Interviewer: The target is a VOC domain-containing protein: MSVQIQLVIVPVSDVDRAKDFYTGIGFHADHDASPFENMRYVQLTPPGSACSIAIGHNITEAEPGSLNYILAVVEDVAEARRALVAAGVDATEVADEGWGLFTHFADPDGNKWAYQQLQNYTPADPG

The starting minibinder is: MTAEELKEKIRQDPYIEDEDKASLLALVDEGKASLENIFHAVEYHELYMSNPPEGEYRDHVYRNARVFFRLVIKYLAKQ

Computed backbone of the complex, before any changes:
Amino acid sequence: MSVQIQLVIVPVSDVDRAKDFYTGIGFHADHDASPFENMRYVQLTPPGSACSIAIGHNITEAEPGSLNYILAVVEDVAEARRALVAAGVDATEVADEGWGLFTHFADPDGNKWAYQQLQNYTPADPG
Amino acid sequence: MTAEELKEKIRQDPYIEDEDKASLLALVDEGKASLENIFHAVEYHELYMSNPPEGEYRDHVYRNARVFFRLVIKYLAKQ
Repeated sequence: MSVQIQLVIVPVSDVDRAKDFYTGIGFHADHDASPFENMRYVQLTPPGSACSIAIGHNITEAEPGSLNYILAVVEDVAEARRALVAAGVDATEVADEGWGLFTHFADPDGNKWAYQQLQNYTPADPG
Repeated sequence: MTAEELKEKIRQDPYIEDEDKASLLALVDEGKASLENIFHAVEYHELYMSNPPEGEYRDHVYRNARVFFRLVIKYLAKQ
């Protein structure tokens, strides 16, 4: 049996501001729907990710900014951090935390993210 | 549109999963959510299922369309 994370709802207070933030750091806006006046759903997918996030209005009861945190793997975290900083994001200096290299940042509501580069672990050749 | 006409439209819908059809039929039977709003939600879902974005993100839209539609159903149930 396999389990795959398909979607994570990220609670935000201002959907347009959050959409601009996530598209500004390279997420694709797959879907932006408002079936009712008081409901909005914006789906965003990081490049190459099987998992998407959703931001919106009236799609969750969680407090805006309450996620601490989402961890994503990137191929080169120093390069990823440079891109975050170029997009205006206050990303922490790359740190070796023993099990990987990390940079941390937050969206405008305070939802926390980390990008990780796996340290030098090379599994046996699968063939 | 009558409740029975809406229920038949729901039953025949080619995009709605059986579990979600059951939820919608229950909403119609409960009588709390307006038939107009339920019908609108069904039509909105049909539109999204018939016009996905092109390319690599199409599958992400299809996989998450059920989640989106379930959020819509949950919204209707709270009205």

Designer: None of these binders has been made or assayed, so every structure and outcome here is a prediction.

Interviewer: What does the first trial, F68V+L76V in the binder's helix 4, do?

Designer: It scores about level with the start, which remains the running best. V68 keeps target Y41 but loses the phenylalanine's reach to H31, A33 and P35, while V76 still meets target F36. New contacts elsewhere may compensate.

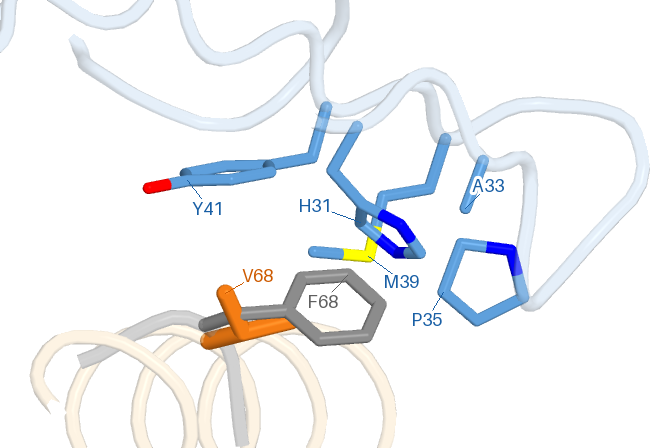
Binder F68V is shown with the old side chain gray, the new one orange, and target H31, A33, P35, M39 and Y41 blue. Here and below, any dashes link polar atoms that lie close in one sampled model; the text goes by what most predictions agree on, which may be fewer bonds.

Interviewer: And E56P, in a binder loop?

Designer: It is predicted to stabilize the complex and becomes the running best. The glutamate has no lasting partner, whereas proline rests against target H28, and neighboring binder Y57 gains a hydrogen bond to the target's G48 backbone. Proline may also stiffen the loop in a useful shape.

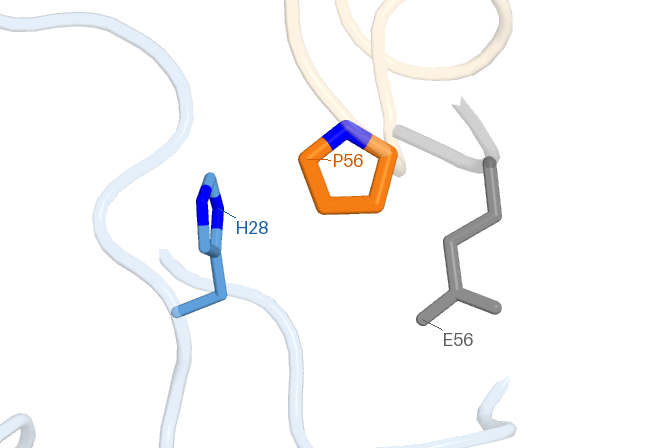
Binder E56P is shown with target H28.

Interviewer: What about Y44N, in helix 3?

Designer: It scores below the running best and is dropped. Tyrosine lies across target A33, S34 and P35, while asparagine makes no persistent contact, probably because it is too short.

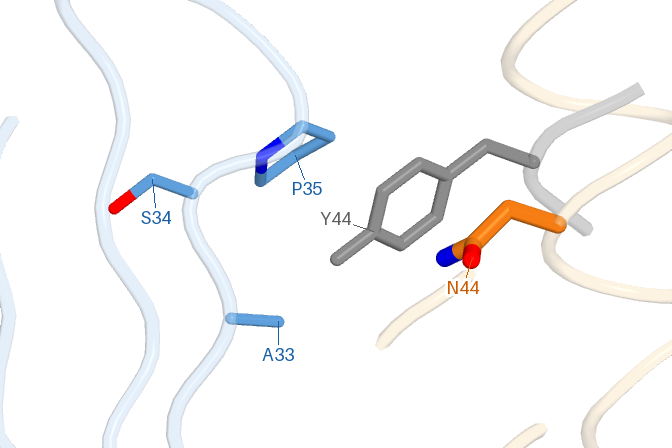
Binder Y44N appears with target A33, S34 and P35.

Interviewer: How does Y44Q+L71A fare?

Designer: The score is essentially unchanged, so neither mutation is kept. Glutamine also gives up the tyrosine's contacts, and A71 in helix 4 retains target I59 but loses I9 and Y41. The contacts don't explain why these losses are tolerated.

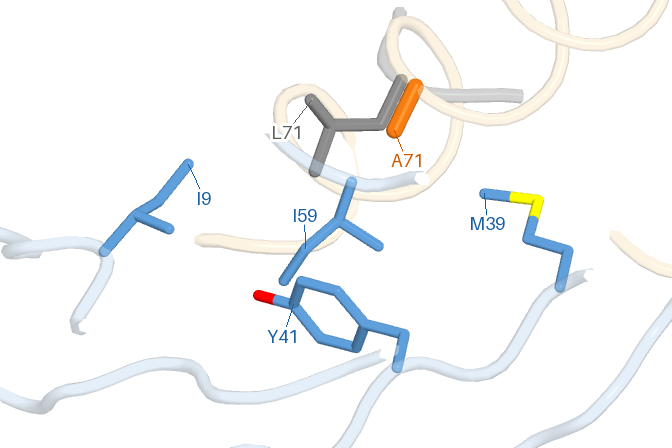
Binder L71A appears with target I9, M39, Y41 and I59.

Interviewer: What happens with H40G+P56E?

Designer: The pair is predicted to diminish binding and is set aside. Glycine in helix 3 removes the histidine's hydrogen bond to the target's P35 backbone and its packing against F36. E56 loses target H28, undoing the earlier gain, so glycine's own share is unclear.

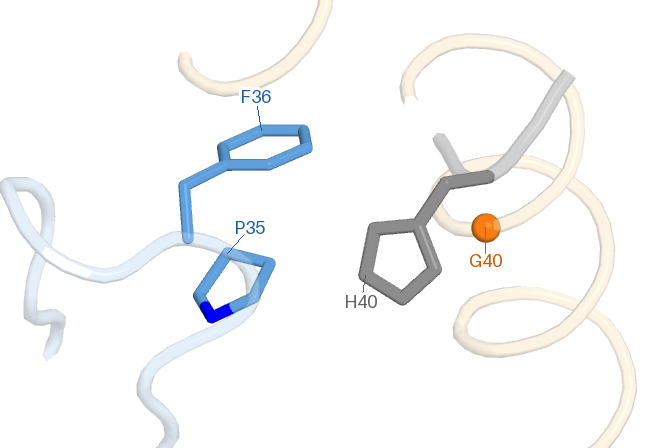
Binder H40G is drawn with target P35 and F36.

Interviewer: And Y44V+Y75F?

Designer: It is inferior by the score, and the running best stands. Valine loses target A33, S34 and P35, while F75 in helix 4 keeps the tyrosine's target partners, F36, N38, M39 and N58. That points toward position 44, though the trial doesn't isolate it.

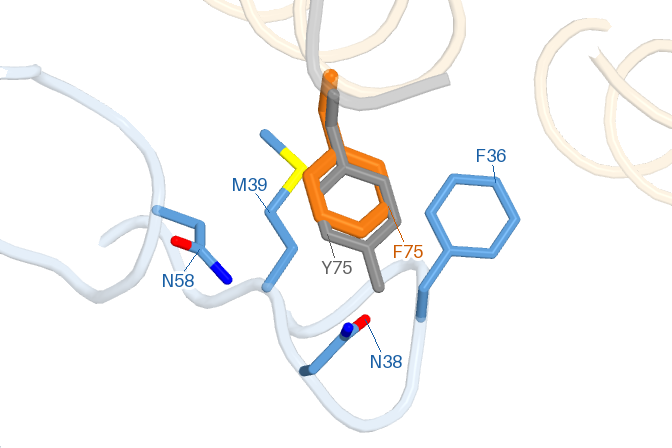
Binder Y75F is drawn with target F36, N38, M39 and N58.

Interviewer: What does N64S do in helix 4?

Designer: It is predicted to destabilize the complex, so N64 stays. Serine still hydrogen-bonds to target Q6 and Q43 but no longer packs against L7 and Q43. Binder R63 also loses its bonds to target Q6 and A50. The asparagine's fit seems to matter alongside its polarity.

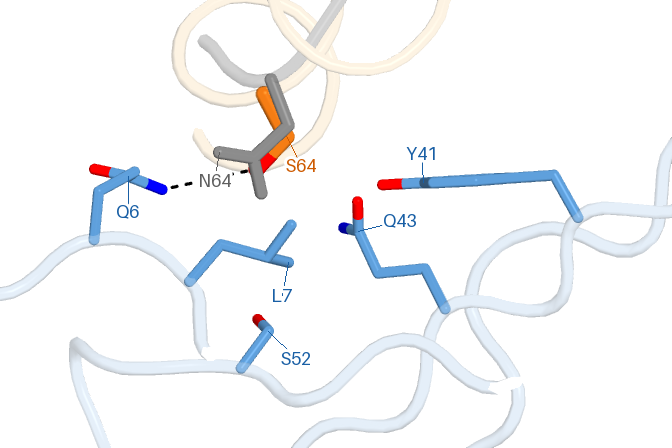
Binder N64S is shown with target Q6, L7, Y41, Q43 and S52.

Interviewer: How about Y44W+V67F?

Designer: This scores above the running best and replaces it. Tryptophan keeps target A33 and P35 but not S34. In helix 4, F67 reaches target I9 as well as the valine's partner, L7. A larger ring plausibly covers these hydrophobic strand residues better, but neither mutation can be credited alone.

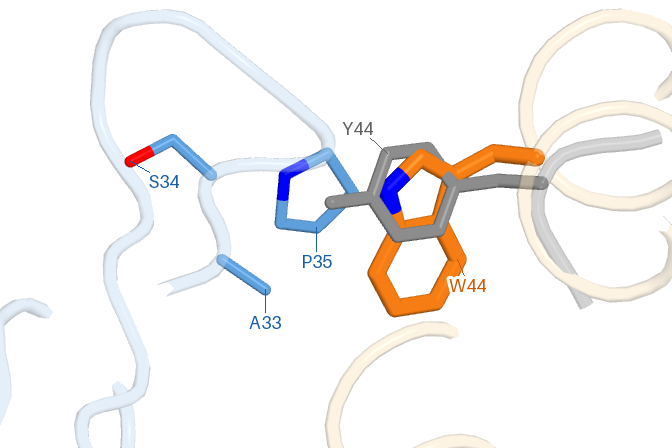
Binder Y44W is shown with target A33, S34 and P35.

Interviewer: What comes of H40F+R63Q?

Designer: It scores below the running best and is discarded. Phenylalanine touches target P35 and F36 but cannot supply the histidine's hydrogen bond. In helix 4, Q63 trades a bond to the target's A50 backbone for one to Q6, and binder H60 shifts from the backbone of target S49 and A50 to S52. Losing those backbone bonds may be the cost.

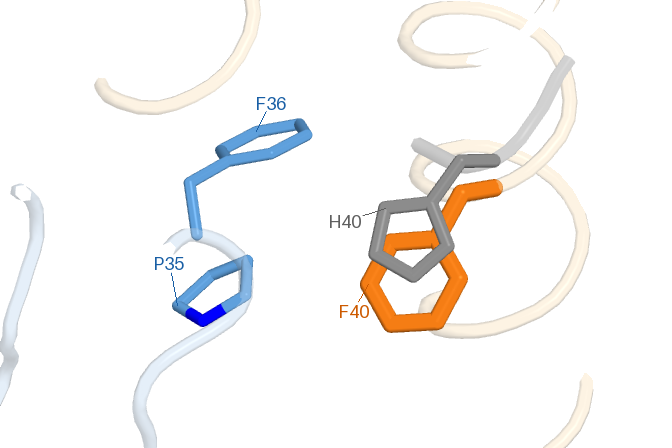
Binder H40F appears with target P35 and F36.

Interviewer: And N64H+K78Y, both in helix 4?

Designer: They are predicted to diminish binding sharply, and neither is kept. H64 still packs against target L7 and Q43 and bonds to the Q6 backbone, but the hydrogen bond to Q43 disappears. Y78 forfeits the lysine's salt bridge to target E61 and finds no stable partner. Either loss could contribute.

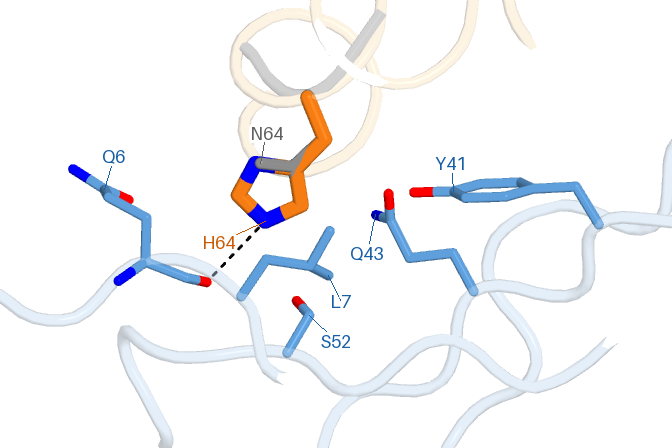
Binder N64H appears with target Q6, L7, Y41, Q43 and S52.

Interviewer: Where does Y57K+V61H land?

Designer: It scores far below the running best, which stands. The loop tyrosine lies against target H28, D30 and T45 and bonds to the G48 backbone, whereas lysine only grazes T45 and S49. In helix 4, H61 gains a hydrogen bond to target H31 but loses D30. Binder P53 and P56 lose their contacts too, suggesting that the loop disengages.

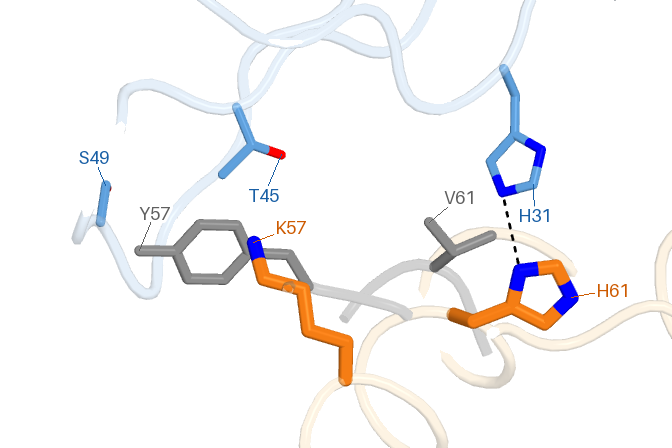
Binder Y57K+V61H is drawn with target H31, T45 and S49, with the old binder laid onto the new pose.

Interviewer: What about K9R+H60Q?

Designer: Predicted binding is about the same, and the running best is unchanged. Position 9 in helix 1 has no regular target contact either way. In helix 4, Q60 preserves the histidine's bonds to the target's S49 and A50 backbone and adds one to S52, so another polar side chain seems able to serve.

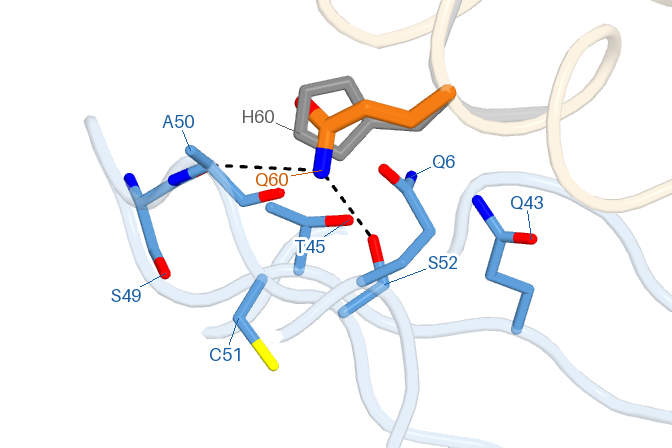
Binder H60Q is drawn with target residues including S49, A50 and S52.

Interviewer: How does P56S+V72Q do?

Designer: It is predicted to destabilize the complex greatly and is dropped. Serine loses the proline's contact with target H28, and binder Y57 loses its bond to target G48. In helix 4, Q72 keeps target P35 but exchanges M39 for F36. A looser loop and a polar group among hydrophobic residues could both hurt.

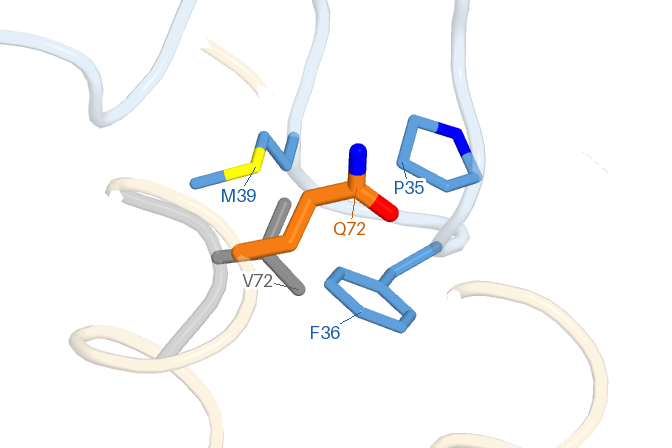
Binder V72Q is shown with target P35, F36 and M39.

Interviewer: And W44Y+K74E?

Designer: It is superior by the score and becomes the running best. The restored tyrosine keeps target A33 and P35, regains S34 and hydrogen-bonds to its backbone. In helix 4, K74 only brushes target E61, and E74 has no steady partner. The new bond may help, but the two effects aren't separated.

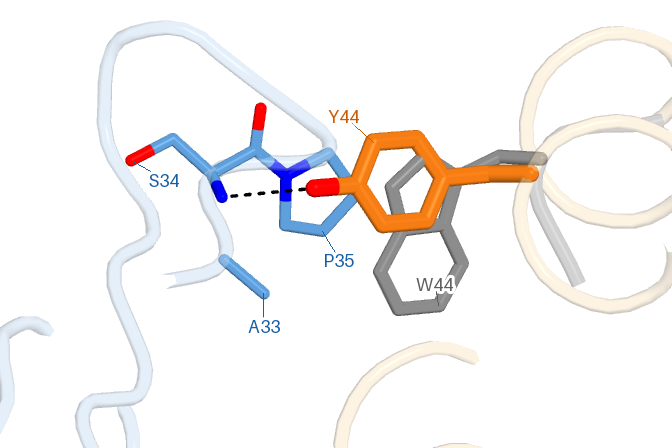
Binder W44Y is shown with target A33, S34 and P35.

Interviewer: What does Y44W+Y75T give?

Designer: It is far inferior by the score and isn't kept. Tryptophan picks up target H31 but loses S34, while T75 retains target F36 and M39 but loses N38 and N58. Since an earlier running best carries W44, losing the ring at 75 is the likelier cause, though that is an inference.

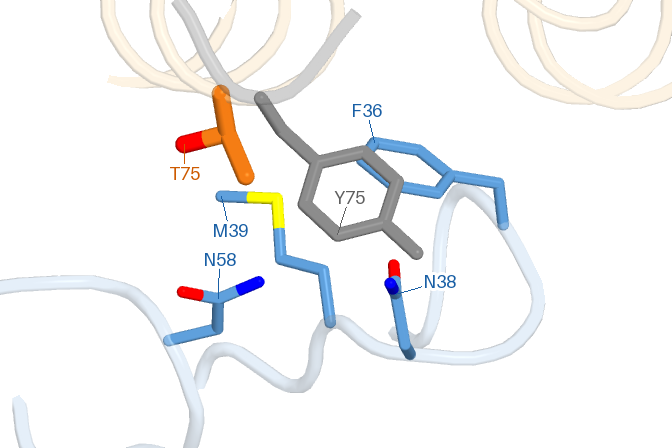
Binder Y75T appears with target F36, N38, M39 and N58.

Interviewer: How about H40G+Y48F, both in helix 3?

Designer: The pair is predicted to diminish binding substantially and is rejected. Glycine again loses the bond to target P35 and the contact with F36, while F48 keeps target H31 but not A33. Binder Y44 also loses its bond to target S34, so the helix may sit less snugly.

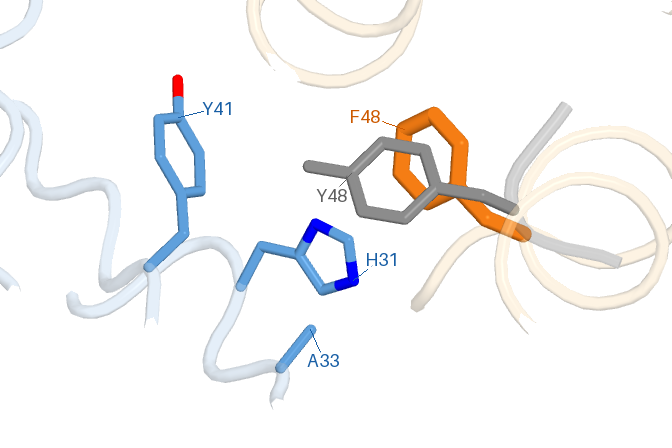
Binder Y48F appears with target H31, A33 and Y41.

Interviewer: Which design is best overall?

Designer: The one carrying E56P+V67F+K74E, with position 44 back at tyrosine. It scores far above the start, and its interface is predicted with confidence. Its sequence is: MTAEELKEKIRQDPYIEDEDKASLLALVDEGKASLENIFHAVEYHELYMSNPPEGPYRDHVYRNARFFFRLVIEYLAKQ

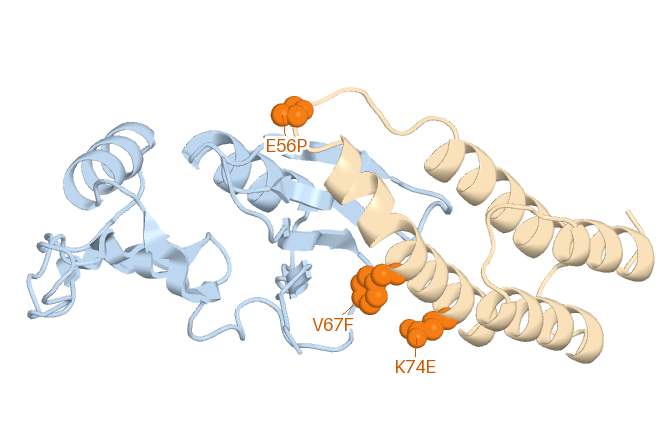
The whole final complex shows the target in pale blue and the binder in pale orange, with side chains that differ from the start as orange spheres.

Interviewer: What does this target want from a binder?

Designer: The predictions favor hydrophobic and aromatic side chains along helix 4: F67 against target L7 and I9, V72 against target M39, and a ring at 75 over target F36, N38, M39 and N58. In the binder's loop, they favor P56 and Y57 around target H28.

They also favor well-fitted polar groups, with binder H40 and Y44 bonding to the target backbone at P35 and S34, binder N64 to target Q6 and Q43, and a hydrogen-bonding residue at 60 to target S49 and A50. Binder K78 supplies a positive charge opposite target E61. Many of these preferences rest on paired mutations, and only positions 44, 56 and 64 have single-mutation evidence.

Smaller side chains at binder 68, 71 and 76 are tolerated in the combinations tried. The predictions disfavor asparagine at 44 and serine at 64, along with variants that replace H40 or P56, remove the ring at 57 or 75, put glutamine at 72, or give up the charge at 78.